The starting design is an 86-residue helical minibinder set against lysozyme M1 from Streptomyces globisporus. All structures here are predicted, and the changes in binding are computed from them, not measured.

Target sequence: DTSGVQGIDVSHWQGSINWSSVKSAGMSFAYIKATEGTNYKDDRFSANYTNAYNAGIIRGAYHFARPNASSGTAQADYFASNGGGWSRDNRTLPGVLDIEHNPSGAMCYGLSTTQMRTWINDFHARYKARTTRDVVIYTTASWWNTCTGSWNGMAAKSPFWVAHWGVSAPTVPSGFPTWTFWQYSATGRVGGVSGDVDRNKFNGSAARLLALANNTA

Starting binder sequence: MELDEEGVRNLKEFVEANAPKDPAIAKSFQVLKSFIMAADTPQEFRLARRIAKNWIDEASRMTDSPADLEFLRRLAEGADALFKRQ

The binder's third helix supplies most of the interface. Its R49, R50 and R61 pair with acidic target residues, while its N54 hydrogen-bonds to target E100 and its D57 meets target H12, W13 and K33. The second helix rests against the target loop around S104 and G105.

## M1V and R50L

Binder M1 touches target T187, while R50 pairs with target D98, E100 and D198 and contacts Y138 and W165. With both substituted, the variant is predicted to bind worse than the start. V1 only grazes T187, and L50 keeps just W165. Lost charge pairing is the likely cost, though neither substitution is isolated.

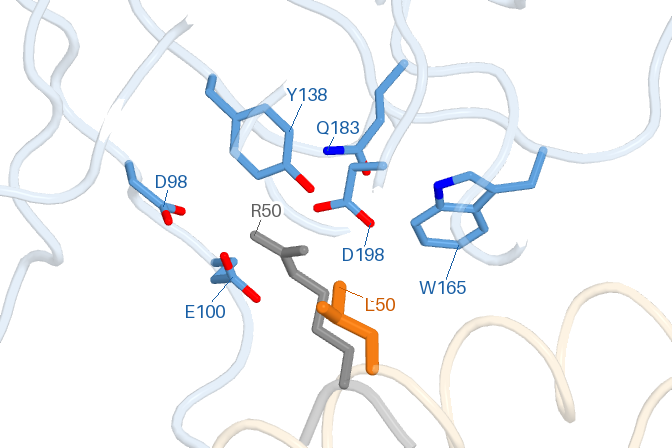
R50L is shown near target D98, E100, W165 and D198, with the old side chain gray, the new one orange and target residues blue. Dashes in these pictures mark polar contacts in a single prediction; the discussion ignores those that don't recur across predictions.

## M1K, K53Y and E58I

In the starting binder, M1 contacts target T187, K53 lies against target W13, and E58 bonds to target R66 and S104. The predicted effect is positive, and this variant becomes the current lead. K1 and Y53 only brush their partners, while I58 settles against target P103. That nonpolar contact may help, but the gain belongs to the three substitutions together.

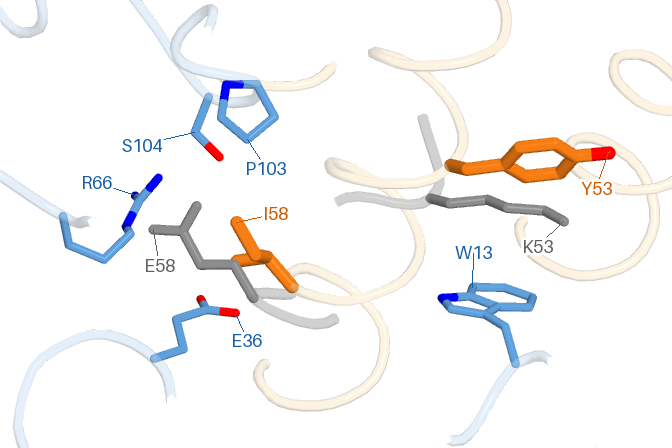
E58I and K53Y are shown with target W13, R66, P103 and S104.

## N54Y

Midway along helix 3, binder N54 sits against target F64 and P103 and hydrogen-bonds to E100. Tyrosine makes a far poorer predicted binder. Y54 retains those partners, but binder D57 loses its salt bridge to target K33, and binder R49 its hydrogen bond to target A186. The larger ring probably shifts the helix.

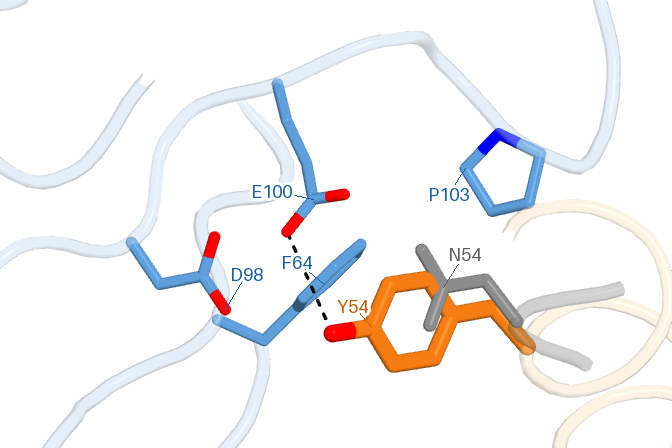
N54Y is shown among target F64, D98, E100 and P103.

## D57I, R61Y and R85E

Binder D57 and R61 form salt bridges with target K33 and E36, respectively, and R85, in the binder's tail, lies near target R189. By the model, the variant is far less likely to bind. It has no reliable placement, so new contacts cannot be assigned. Removing two charge pairs may be responsible.

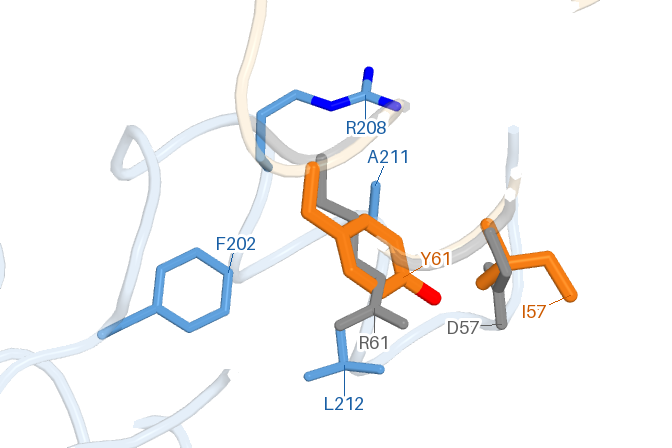
R61Y and D57I are shown with target F202, R208, A211 and L212, the old binder overlaid on the new pose.

## V31S and R61F

Binder V31, on helix 2, touches target G105, while R61 pairs with target E36 and leans on Y40. These substitutions are expected to hurt considerably. S31 barely reaches the target loop, and F61 contacts target N39 instead of E36 and Y40. Either the looser fit or the missing salt bridge could contribute.

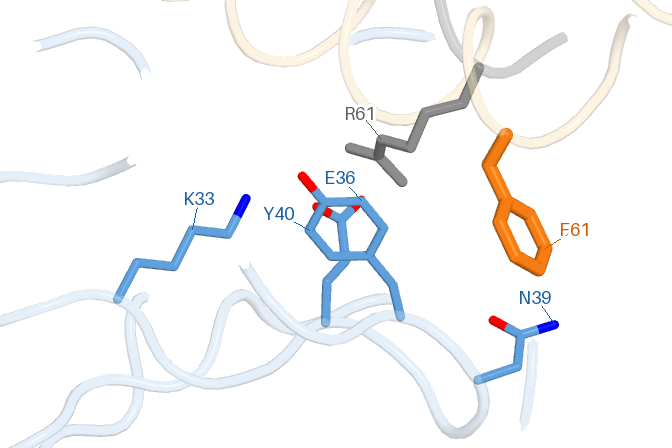
R61F is shown beside target K33, E36, N39 and Y40.

## R46L

Early in helix 3, binder R46 rests on target W165. The leucine variant is predicted to bind better and becomes the current lead. L46 keeps that contact, and elsewhere binder K1 gains a salt bridge to target D196 and binder D57 a hydrogen bond to target W13. Leucine plausibly covers the aromatic ring without bringing an unpaired charge.

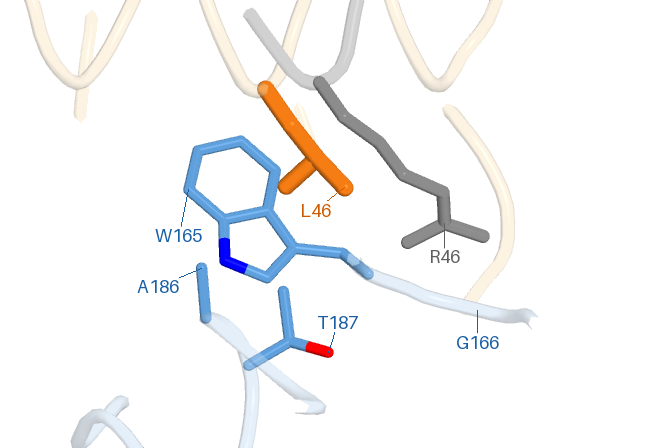
R46L is shown with target W165, G166, A186 and T187.

## R50S and I58E

In the current lead, binder R50 engages target Y138, W165 and D198, and binder I58 contacts target R66 and P103. The predicted effect is strongly negative, and the binder's position becomes uncertain. Because the starting design accommodates E58, suspicion falls on losing R50, although the pair is not separated.

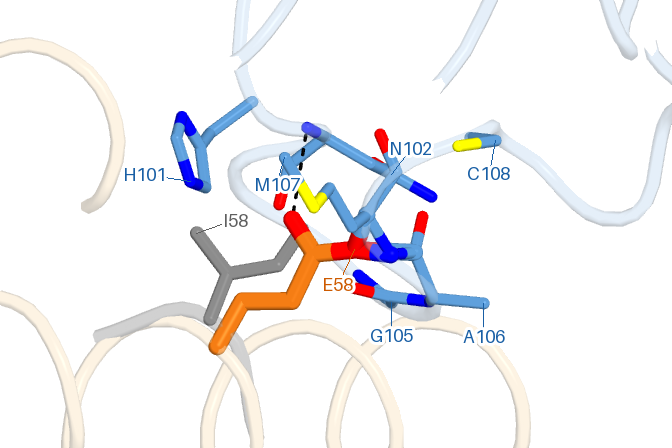
I58E is shown near target H101, N102 and M107, with the old binder superimposed on the new pose.

## R49M, R50H and R85E

Binder R49 bonds to target D196 and the A186 backbone, R50 bonds to target D198 and Y138, and R85 skims target R189. The result is a poorer predicted binder. M49 touches target T187, H50 hydrogen-bonds to target E100, and E85 pairs with R189. These contacts apparently fail to replace those of the two helix arginines.

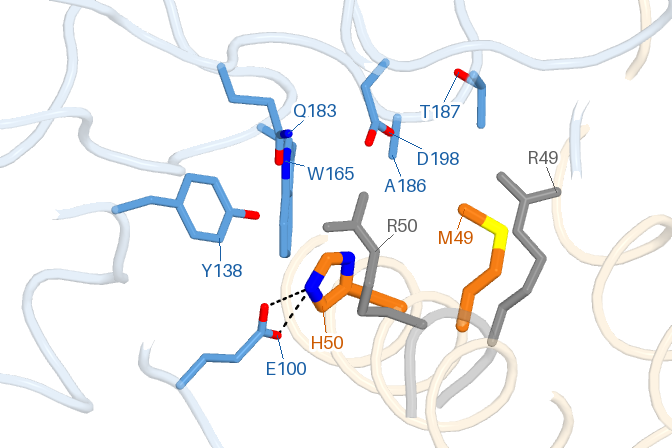
R50H and R49M are shown with target E100, Y138, W165, T187 and D198.

## R61M

Binder R61 pairs with target E36 and lies along target Y40. Methionine here is expected to hurt. M61 preserves the Y40 contact but cannot form the salt bridge, which suggests that this position needs charge as well as length.

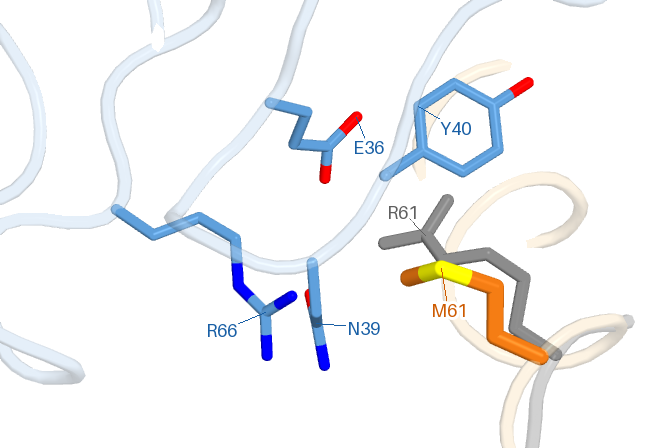
R61M is shown near target E36, N39, Y40 and R66.

## Y53K

Binder Y53, on helix 3, lies against target W13. Restoring the starting lysine leaves predicted binding about the same, and the current lead stays. K53 also contacts W13, probably through the hydrocarbon part of its side chain, so an aromatic ring appears unnecessary.

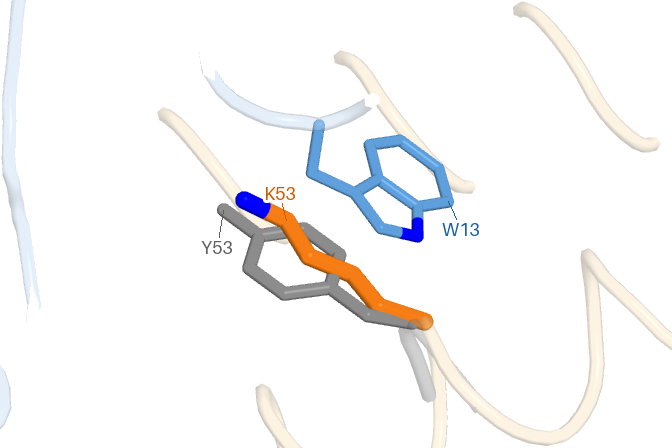
Y53K is shown beside target W13.

## S28L, V31T and D57H

Binder S28 and V31 touch target S104 and G105, respectively, while D57 bonds to target H12, W13 and K33. This variant is predicted to bind much worse. L28 keeps S104, T31 grazes G105, and H57 turns to target E36 and Y40. Binder N54 also loses its hydrogen bond to target E100. Disruption of the D57 network is a plausible but unisolated cause.

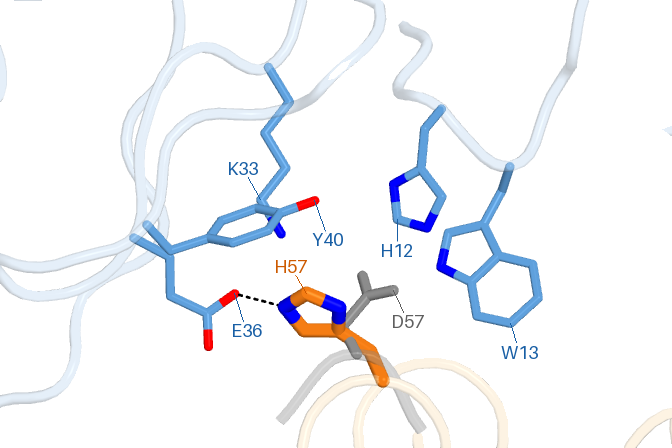
D57H is shown among target H12, W13, K33, E36 and Y40.

## Y53M

Methionine replaces binder Y53 against target W13. The predicted effect is neutral, and the substitution is not kept. M53 maintains the contact, suggesting that a flexible nonpolar chain serves about as well as a ring.

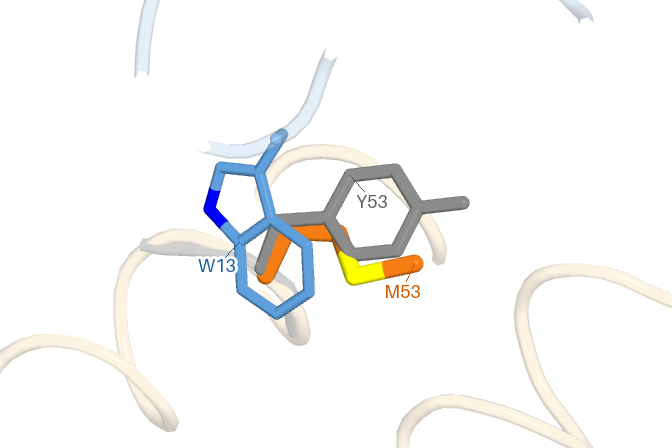
Y53M is shown with target W13.

## V31T and L32P

On helix 2, binder V31 touches target G105, and L32 has no consistent target partner. The variant is a better predicted binder and becomes the current lead. T31 contacts target P103 and S104 and hydrogen-bonds to the G105 backbone, while P32 just reaches P103. T31 makes no such bond alongside S28L and D57H, so its value may depend on context, perhaps including a local adjustment by proline.

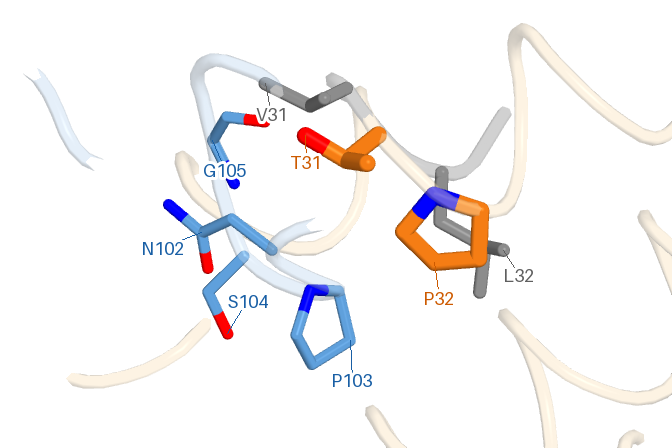
V31T and L32P are shown along target N102, P103, S104 and G105.

## Q43T, R49N and A76W

Binder Q43 brushes target W165, R49 bonds to target A186 and D196, and A76, on helix 4, touches target W13. The model makes this variant much less likely to bind and gives it no dependable pose. Losing the arginine or crowding W13 could be responsible, but there are no reliable contacts to settle the matter.

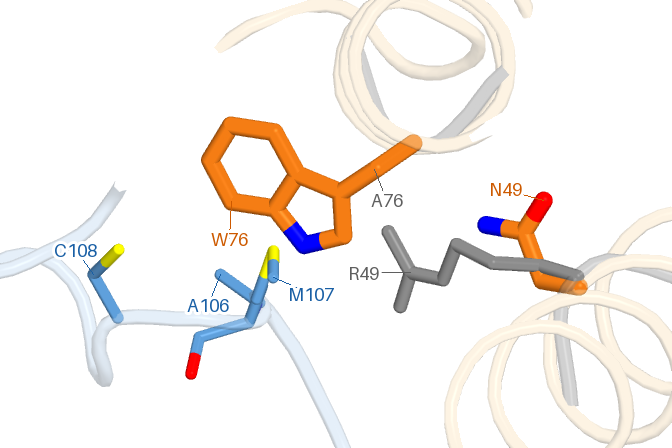
A76W and R49N are shown with target A106, M107 and C108, the old binder overlaid on the new pose.

## Y53I

Isoleucine takes the place of binder Y53 next to target W13. Predicted binding is essentially unchanged, and the current lead stands. I53 still meets W13, so the site seems to tolerate a branched side chain.

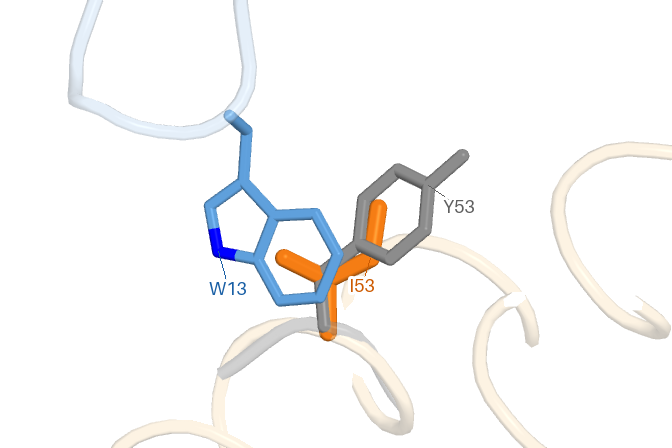
Y53I is shown next to target W13.

## Y53V

This substitution puts a smaller side chain where binder Y53 meets target W13. It is expected neither to help nor to hurt, and tyrosine stays. V53 also reaches W13, implying that a modest nonpolar surface is enough.

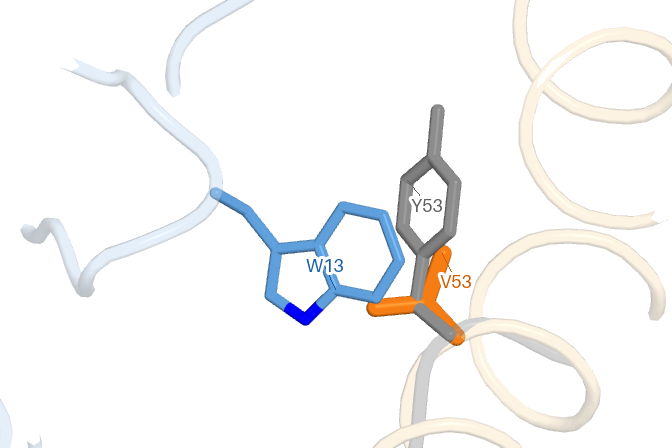
Y53V is shown alongside target W13.

## T31M and R49S

Binder T31 hydrogen-bonds to the backbone of target G105, and binder R49 holds target A186 and D196. The predicted effect is negative, so neither substitution is kept. M31 lies along target P103 to G105 without the hydrogen bond, and S49 has no lasting contact. Either polar loss could account for the decline.

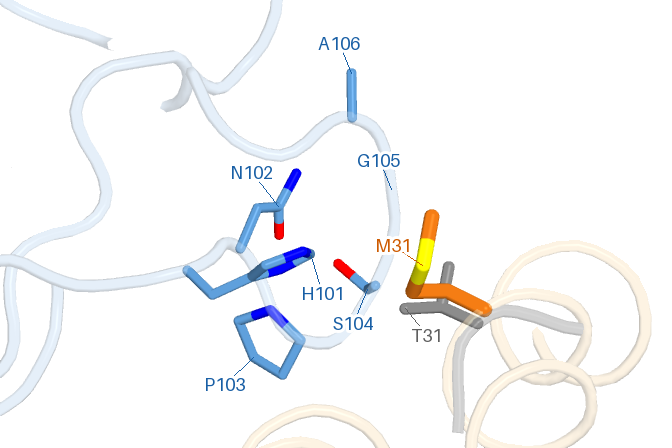
T31M is shown against the target stretch from H101 to A106.

## The final design and the target's preferences

The best design overall carries M1K, V31T, L32P, R46L, K53Y and E58I, and is predicted to bind far better than the start.

Final binder sequence: KELDEEGVRNLKEFVEANAPKDPAIAKSFQTPKSFIMAADTPQEFLLARRIAYNWIDIASRMTDSPADLEFLRRLAEGADALFKRQ

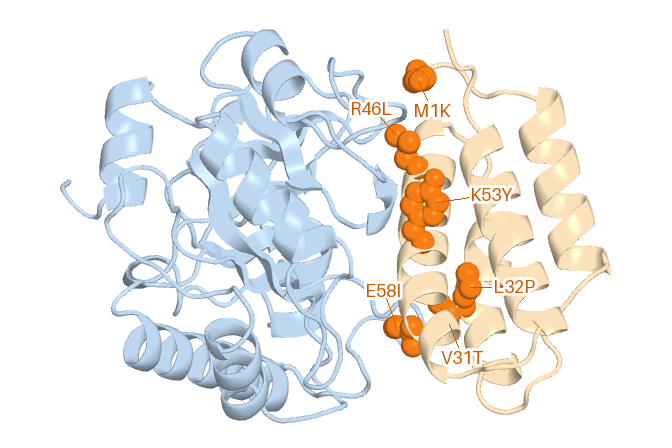
The whole final complex is shown with the target pale blue, the binder pale orange and side chains that differ from the start as orange spheres.

The predictions favor a binder whose third helix matches the target's charges: R49 for target D196, R50 for target D198 and Y138, R61 for target E36, and D57 for target H12, W13 and K33. Between them, the compact, polar N54 suits target E100. Of the charged positions, only 61 is substituted alone, so the case for the others rests on combined changes.

Around this core, the predictions favor leucine at binder position 46 against target W165. Less certainly, they favor nonpolar I58 against target P103 and a hydrogen-bonding T31, together with P32, beside target G105. Binder position 53 is permissive, with tyrosine, lysine, methionine, isoleucine and valine all serving against target W13. The changes to avoid, by the model, are a bulky ring at binder position 54 and the loss of charge at 49, 50, 57 or 61, even when the replacement finds new contacts.